User: The target is the cyclin-dependent kinases regulatory subunit.

Target sequence: MTHELAARIEYSEKYVDDTHEYRHVLLPKEMQRSLPDRLLAETEWRQLGVQQSRGWVHYAIHKPEPHILLFRRPLGTDPTTGRVNSSMEREAKEKYAQEMGQVRQ

Starting nanobody, numbered sequentially along the chain: EVQLVESGGGVVQPGGSLRLSCVASRITFSDYWKAWYRQTPGNQRDWLATIDTDGSAHYADSVKGRFTVSRDNAKNTVYLQMNSLRPEDTALYYCRDIGDGYWGQGTLVTVSS

Folding the sequences together gives this model.
């Protein structure tokens, strides 16, 4: 892994449903041949140079463009621990409700 | 949520030096890489330097030997020491916390006589 390639990794904004938050991470296409045809464990995608907070799970493969990694974590996950606590869960659910009102404008 | 605030930008003569600071609020500073980028109008942000959690530093060729990145975990701060500044270093400088893709708002560096 080169630090220049890692610096070219792009992180999408997050999107949510009522149970999870999601994002996708775009690897440079040069990295595609390094990807196994399976879901990656956290240590594996961190070794590729993906550096995001805790709790994210590589949950699906986008076969037309496998260099786009699809991530999710439970709504209200504490980014420092990767765990959900009741205070953060409540805040995240309130934000989701607010965002659904704004998105439908 | 991580908040990043850059400071230390300003106007400096060619050949001069500046030190930029980036203060992270919230915990987790020491758990993630920090990076510096710069941007001129109409262009994408260019990566300049990365500092790993153990303090190891890596640089783009365009700044290697002139810029030094360092971190102070006790102060939740990362620094960019810029020496031998050139007019082409004029840009808006950004600090990035990789651990959710957060960006600061930037600090402007102008190198002109």
């Amino acid at each position: 892994m080169t630090h220049e390639l890692a610096a070219r990794i792009e992180y999408s904004e997050k999107y949510v449903d009522d149970t999870h938050e999601y994002r996708h991470v775009l690897l440079p296409k040069e990295m595609q041949r390094s990807l196994p045809d399976r879901l990656l464990a956290e240590t594996e995608w961190r070794q590729l140079g993906v550096q995001q907070s805790r709790g994210w799970v590589h949950y699906a493969i986008h076969k037309p463009e496998p260099h786009i990694l699809l991530f999710r974590r439970p709504l209200g996950t504490d980014p420092t621990t990767g765990r959900v606590n009741s205070s953060m869960e409540r805040e995240a659910k309130e934000k989701y409700a607010q965002e659904m009102g704004q998105v439908r404008q | 949520e991580v908040q990043l605030v850059e400071s230390g930008g300003g106007v400096v003569q060619p050949g001069g030096s500046l030190r930029l600071s980036c203060v992270a609020s919230r915990i987790t500073f020491s758990d993630y890489w920090k990076a510096w980028y710069r941007q001129t109008p109409g262009n994408q942000r260019d990566w300049l330097a990365t500092i790993d959690t153990d303090g190891s530093a890596h640089y783009a060729d365009s700044v290697k030997g002139r810029f030094t990145v360092s971190r102070d975990n006790a102060k939740n701060t990362v620094y960019l020491q810029m020496n031998s500044l050139r007019p082409e270093d004029t840009a808006l400088y950004y600090c990035r916390d990789i651990g959710d893709g957060y960006w600061g708002q930037g600090t402007l560096v102008t190198v002109s006589s």

Expert: All structures and binding outcomes here are predictions, with no affinity measurements behind them.

User: What happens with Gly99 to Thr, in the binder's CDR3?

Expert: The calculation disfavors it. Threonine puts a branched side chain where glycine has none, which may restrict the loop. Neither the starting design nor this variant settles reliably on the target, though, so contacts cannot explain the difference.

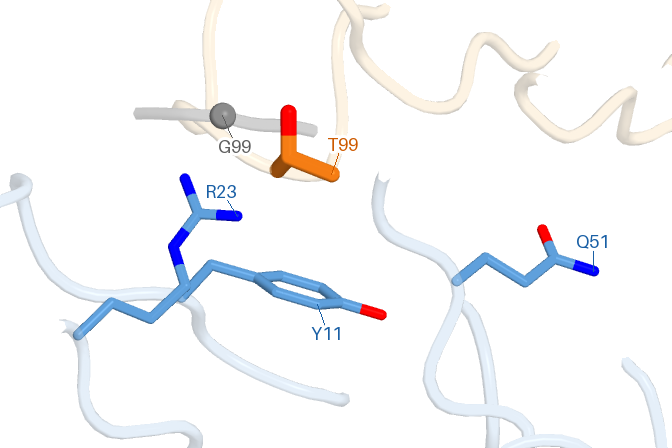
Gly99 to Thr near target Tyr11, Arg23 and Gln51, with the old binder laid onto the new pose, the old residue in gray, the new in orange and target residues in blue. These views use one predicted model apiece and draw its polar contacts as dashes; the text follows the consensus of the predictions, so the two can differ.

User: And Tyr102 to Pro, at the end of that loop?

Expert: This is a poorer predicted binder than the starting design. Proline removes an aromatic ring and constrains the backbone, but with the docking uncertain before and after, neither effect can be tied to the interface.

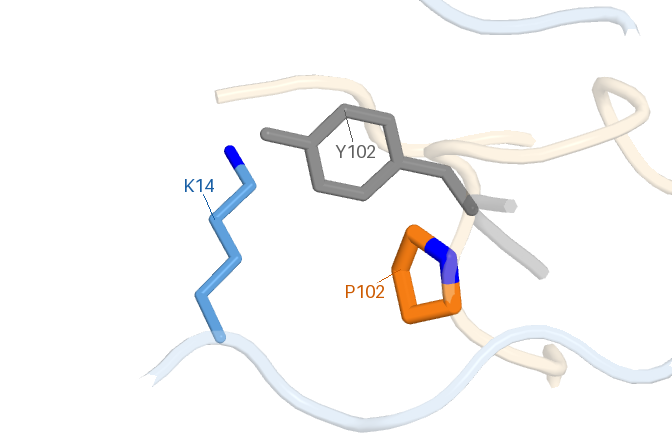
Tyr102 to Pro, shown with target Lys14.

User: What about Tyr32 to Arg in CDR1, together with Tyr102 to Phe?

Expert: The pair is predicted to be harmful. One change trades a ring for a flexible positive side chain, and the other removes a hydroxyl. There is still no dependable binding geometry, and their effects cannot be separated.

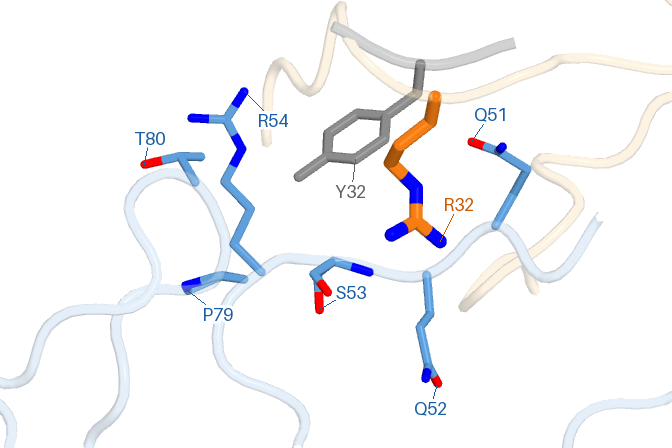
Tyr32 to Arg, with target Gln51, Gln52, Ser53, Arg54, Pro79 and Thr80.

User: How does Ile98 to Gly, in CDR3, fare?

Expert: It is disfavored, so the starting sequence remains the best design so far. Glycine gives up a hydrophobic side chain and may loosen the loop, although the placement is too uncertain to identify a lost contact.

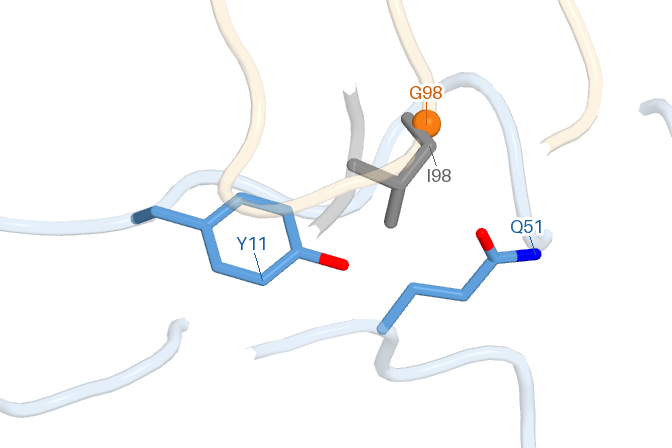
Ile98 to Gly, beside target Tyr11 and Gln51.

User: Suppose Thr28 to Gln in CDR1 is combined with His58 to Ser in CDR2.

Expert: That gives a better predicted binder, and both changes are carried forward. The nanobody now takes up a credible position on the target. Its Gln28 rests against target Thr80, while its Ser58 lies against His3 in the target's N-terminal helix, hydrogen bonding to it through both backbone and side chain. A small serine plausibly fits there more easily than a histidine ring, but the changes arrive together, so neither can take the credit alone.

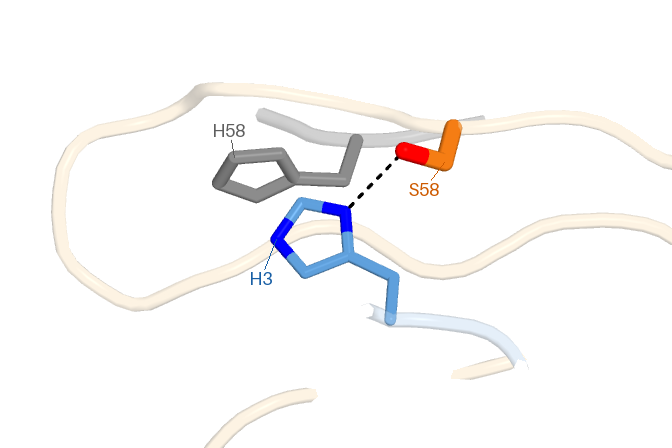
His58 to Ser, next to target His3.

User: From there, what do Trp33 to Val in CDR1 and Asp52 to Leu in CDR2 do?

Expert: The calculation strongly disfavors them. In the best design so far, binder Trp33 packs against target His3, Ala6 and Gln51 and makes a backbone hydrogen bond to Gln51. Binder Asp52 touches His3 and hydrogen bonds to it. With the changes, the docking becomes unreliable. Valine cannot cover the same area as tryptophan, and leucine's side chain cannot hydrogen bond, so either or both could be responsible.

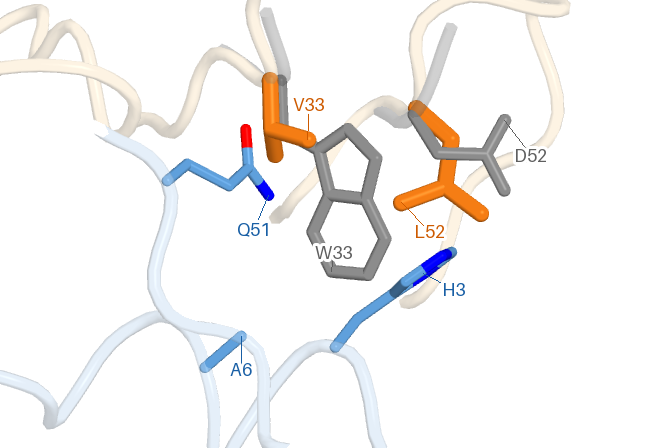
Trp33 to Val and Asp52 to Leu, laid onto the earlier design's pose, with target His3, Ala6 and Gln51.

User: What if Ser58 goes to Asn?

Expert: The variant is a much poorer predicted binder. Serine's close, hydrogen-bonded fit with target His3 gives way to an uncertain placement of the whole nanobody. Asparagine is also polar but takes more room, and like the original histidine it may be too large for this spot.

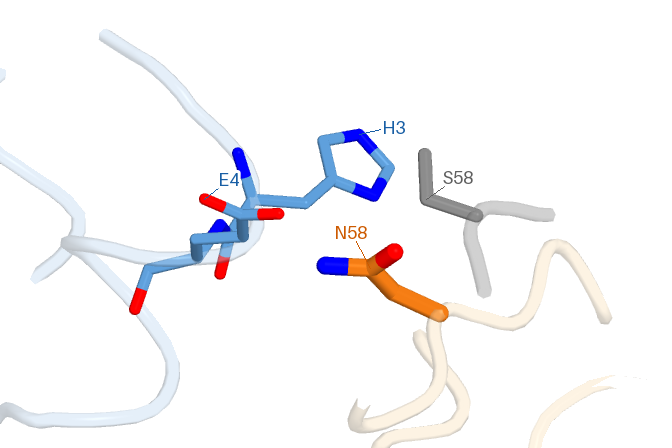
Ser58 to Asn, with target His3 and Glu4.

User: And Tyr32 to His?

Expert: This is predicted to be very harmful. Binder Tyr32 only grazes target Gln51, Gln52 and Ser53, yet with histidine there is no convincing docked arrangement. Such light contacts do not explain the loss. The tyrosine might instead support the binder's own loops, including the neighboring Trp33.

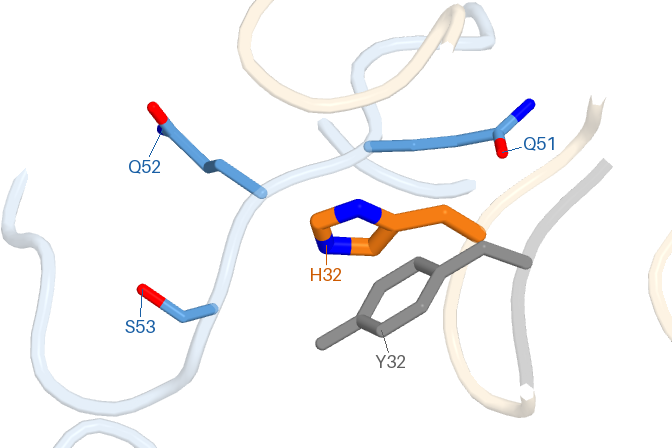
Tyr32 to His, near target Gln51, Gln52 and Ser53.

User: What comes of Asp31 to Glu, also in CDR1?

Expert: The calculation favors it, and it joins the best design so far. The aspartate has no lasting contact with the target, whereas the glutamate forms a salt bridge with target Arg54. The charge is the same, so the extra methylene probably supplies the reach needed to meet the arginine.

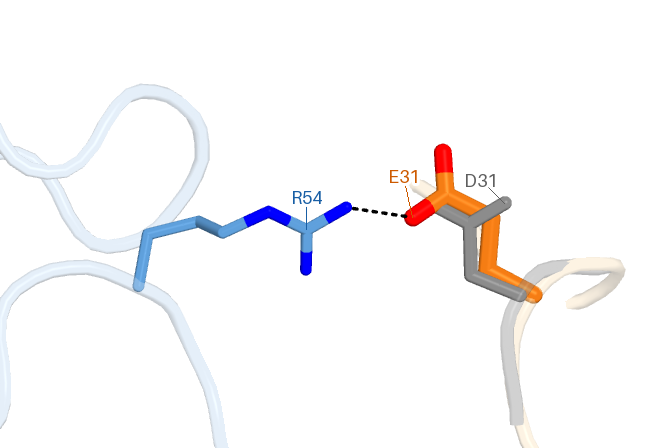
Asp31 to Glu, with target Arg54.

User: How about the same swap in CDR3, Asp100 to Glu?

Expert: Here it is strongly disfavored. Binder Asp100 nestles against target Arg23, Gln52 and Ser53. It forms a salt bridge with Arg23, a hydrogen bond to the backbone of Ser53 and a backbone-to-backbone hydrogen bond with Gln51. Glutamate instead pairs with target Lys14 and hydrogen bonds to Ser53, without the rest of that network. Extra length seems to spoil the fit where the shorter acid already reaches its partners.

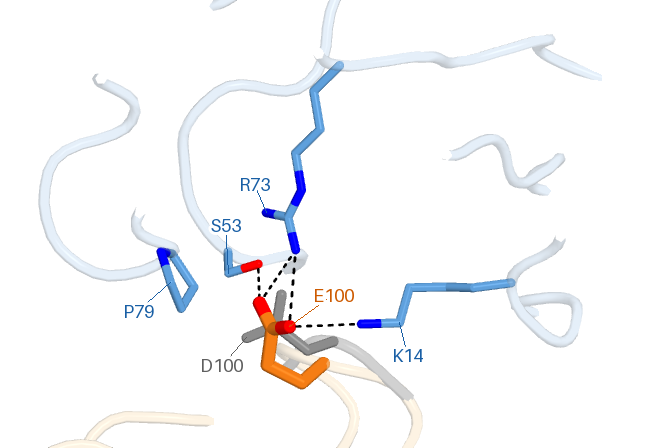
Asp100 to Glu, with the old binder laid onto the new pose, showing target Lys14, Ser53, Arg73 and Pro79.

User: What does Tyr32 to Asn give?

Expert: A far poorer predicted binder. The tyrosine's glancing contacts now extend from target Gln51 to Arg54, and with asparagine the nanobody again lacks a well-defined position. As with histidine, a smaller polar side chain does not stand in for tyrosine, for reasons the target contacts leave open.

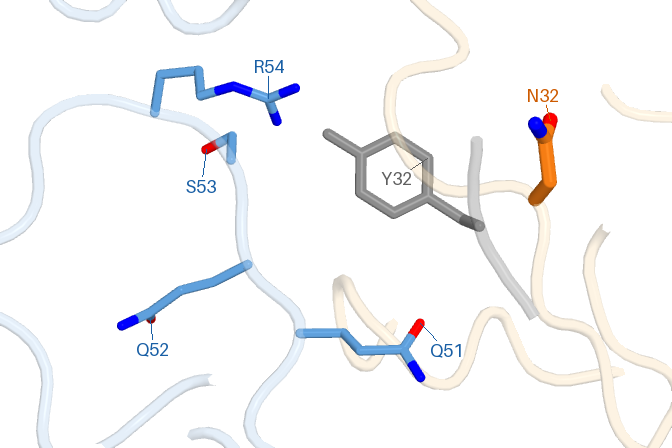
Tyr32 to Asn, laid onto the earlier design's pose, with target Gln51, Gln52, Ser53 and Arg54.

User: And Asp100 to Asn?

Expert: That change is predicted to do great harm. Asparagine is about the size of aspartate but neutral, so it cannot keep the salt bridge with target Arg23, and no reliable docking remains. Taken with the glutamate variant, this suggests that position 100 needs both the negative charge and the short side chain.

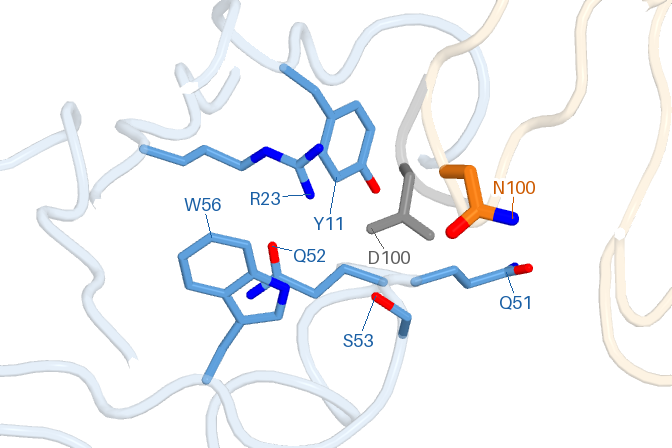
Asp100 to Asn, laid onto the earlier design's pose, with target Tyr11, Arg23, Gln51, Gln52, Ser53 and Trp56.

User: What is the outcome of Ile98 to Leu?

Expert: It is predicted to be helpful and is kept. Isoleucine contacts target Ala7 and Gln51, while leucine sits against Ala6 and Ala7 in the N-terminal helix. Binder Gln28 also gains a hydrogen bond to target Arg54. Leucine branches farther from the backbone, which may suit the small, nonpolar alanines and let the nanobody settle a little differently.

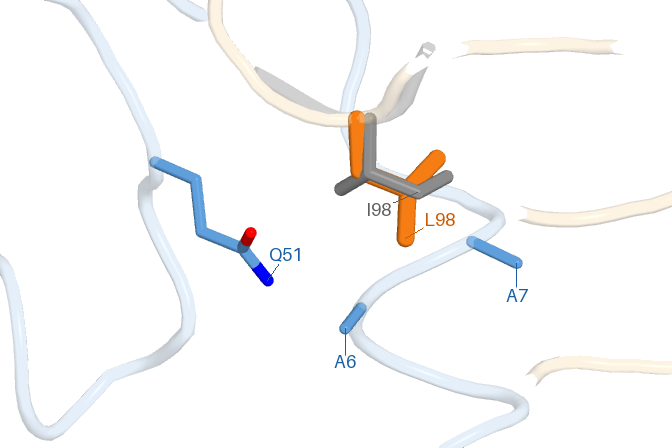
Ile98 to Leu, with target Ala6, Ala7 and Gln51.

User: What about Arg26 to Gln, at the start of CDR1?

Expert: The calculation disfavors it relative to the best design so far. Arginine only brushes target Ser53, and glutamine makes no persistent contact. The clearer losses are next door: binder Ile27 leaves target Thr80, and binder Gln28 loses its hydrogen bonds to Arg54 and the Thr80 backbone. Arg26 may therefore help position this stretch of the loop.

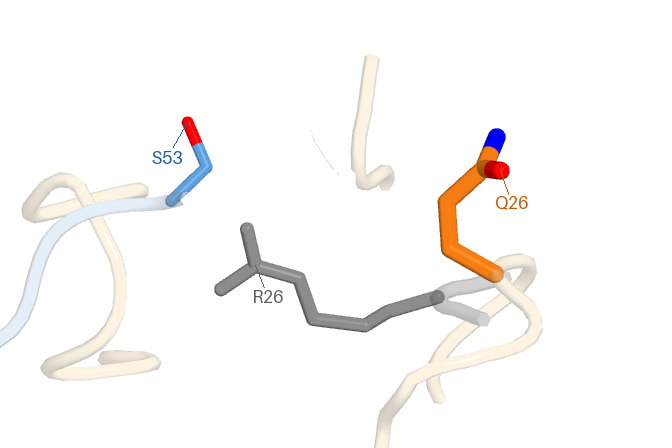
Arg26 to Gln, near target Ser53.

User: How do Tyr32 to Asp and Thr50 to Ser, in CDR2, fare together?

Expert: They make a much poorer predicted binder, with no trustworthy placement. Beforehand, Tyr32 skims target residues 51 to 54, and binder Thr50 leans on target His3 and hydrogen bonds to its backbone. Serine keeps the hydroxyl but loses a methyl group that may aid packing. Since other replacements of Tyr32 are damaging alone, the result says little about the serine itself.

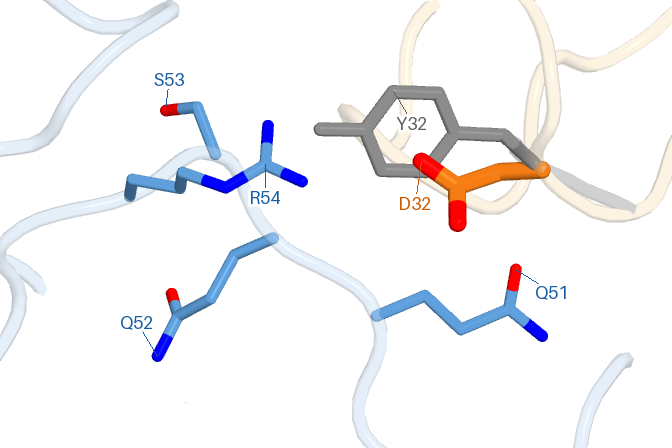
Tyr32 to Asp, laid onto the earlier design's pose, with target Gln51, Gln52, Ser53 and Arg54.

User: What happens with Gly99 to Arg?

Expert: It is heavily disfavored. The glycine makes only faint contact with target Gln51, but it lies between binder Leu98 and Asp100, which both engage the target. With arginine the docking is no longer dependable, perhaps because a side chain here crowds the interface or reshapes the loop.

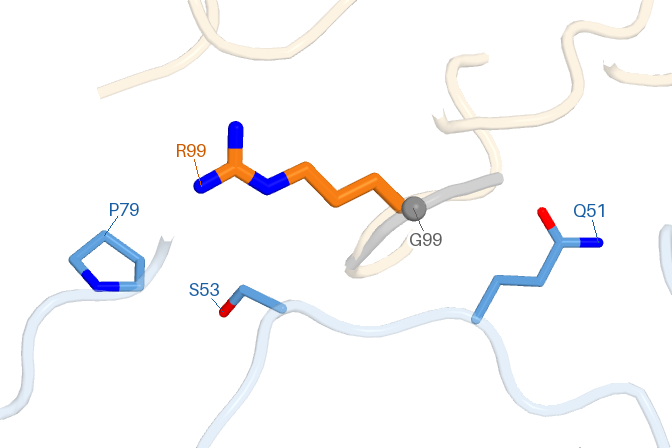
Gly99 to Arg, with target Gln51, Ser53 and Pro79.

User: And Gly99 to Asn?

Expert: This too is predicted to be very harmful. The slight touch on target Gln51 is again replaced by an unresolved binding position. Threonine, arginine and asparagine differ in size and charge and all fare worse, which points to a need for glycine's minimal bulk or its backbone freedom.

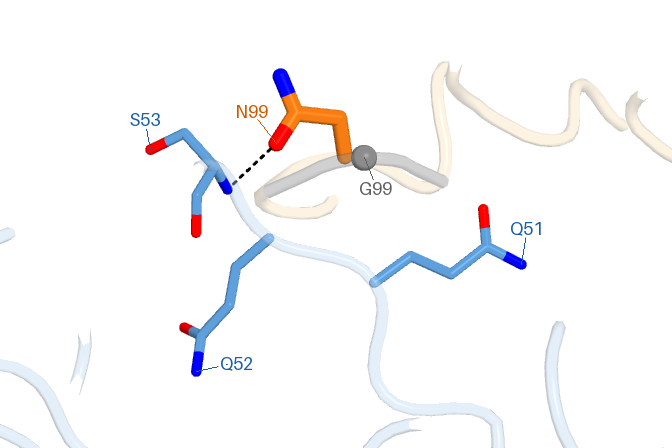
Gly99 to Asn, with target Gln51, Gln52 and Ser53.

User: What about Trp33 to Tyr with Ala57 to Ser, in CDR2?

Expert: The calculation strongly disfavors the combination. Tyrosine retains the packing against target His3, Ala6 and Gln51 and the backbone hydrogen bond to Gln51, but loses tryptophan's contact with Met1. Binder residue 57 is at the fringe of target His3 as either alanine or serine, while the neighboring Ser58 loses its backbone hydrogen bond to that histidine. The smaller ring, a shift in CDR2 or both could contribute, though these modest differences do not fully explain so large a drop.

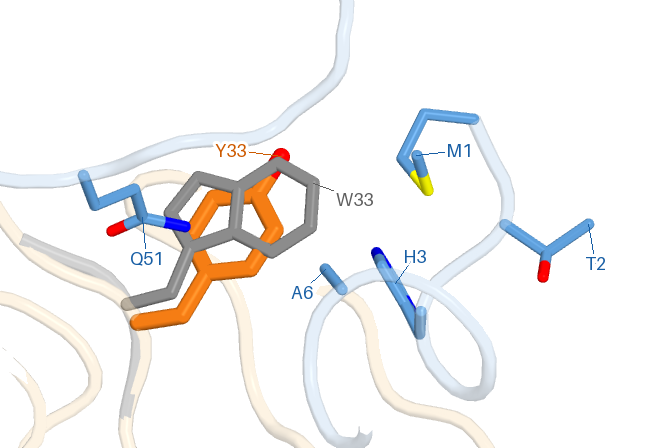
Trp33 to Tyr, with target Met1, Thr2, His3, Ala6 and Gln51.

User: Which design is best overall?

Expert: The one carrying Thr28 to Gln, Asp31 to Glu, His58 to Ser and Ile98 to Leu. It is a far better predicted binder than the starting nanobody, although confidence in its modelled interface is only moderate.

Final sequence: EVQLVESGGGVVQPGGSLRLSCVASRIQFSEYWKAWYRQTPGNQRDWLATIDTDGSASYADSVKGRFTVSRDNAKNTVYLQMNSLRPEDTALYYCRDLGDGYWGQGTLVTVSS

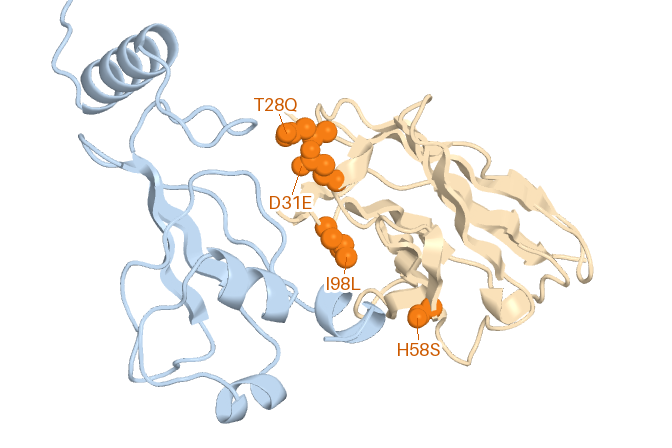
The whole final complex, with the target in pale blue, the binder in pale orange and the side chains that differ from the start as orange spheres.

User: So what does this target want from a binder?

Expert: The predictions favor close packing and hydrogen bonding around the target's N-terminal helix. Target His3 is met by binder Thr50, Asp52 and a small Ser58, while the broad ring of Trp33 spans target Met1, His3, Ala6 and Gln51. Binder Leu98 gives Ala6 and Ala7 a hydrophobic partner. Binder Trp47, Tyr37 and Arg96 add packing or hydrogen bonds to the target backbone in this region, though no variant tests them.

The predictions also favor acids of the right length facing the target's arginines: a short aspartate at binder position 100 for Arg23 and the Gln51 to Ser53 loop, and a longer glutamate at 31 for Arg54. Binder Gln28 links Arg54 and Thr80, with Ile27 packing alongside.

The changes to avoid, on these predictions, are enlarging Ser58, lengthening or neutralizing Asp100, and adding a side chain at Gly99. Shrinking Trp33 looks risky, though it is only tried alongside other changes. Binder Tyr32 and Arg26 are also best retained, since replacing them is disfavored even though they hardly contact the target.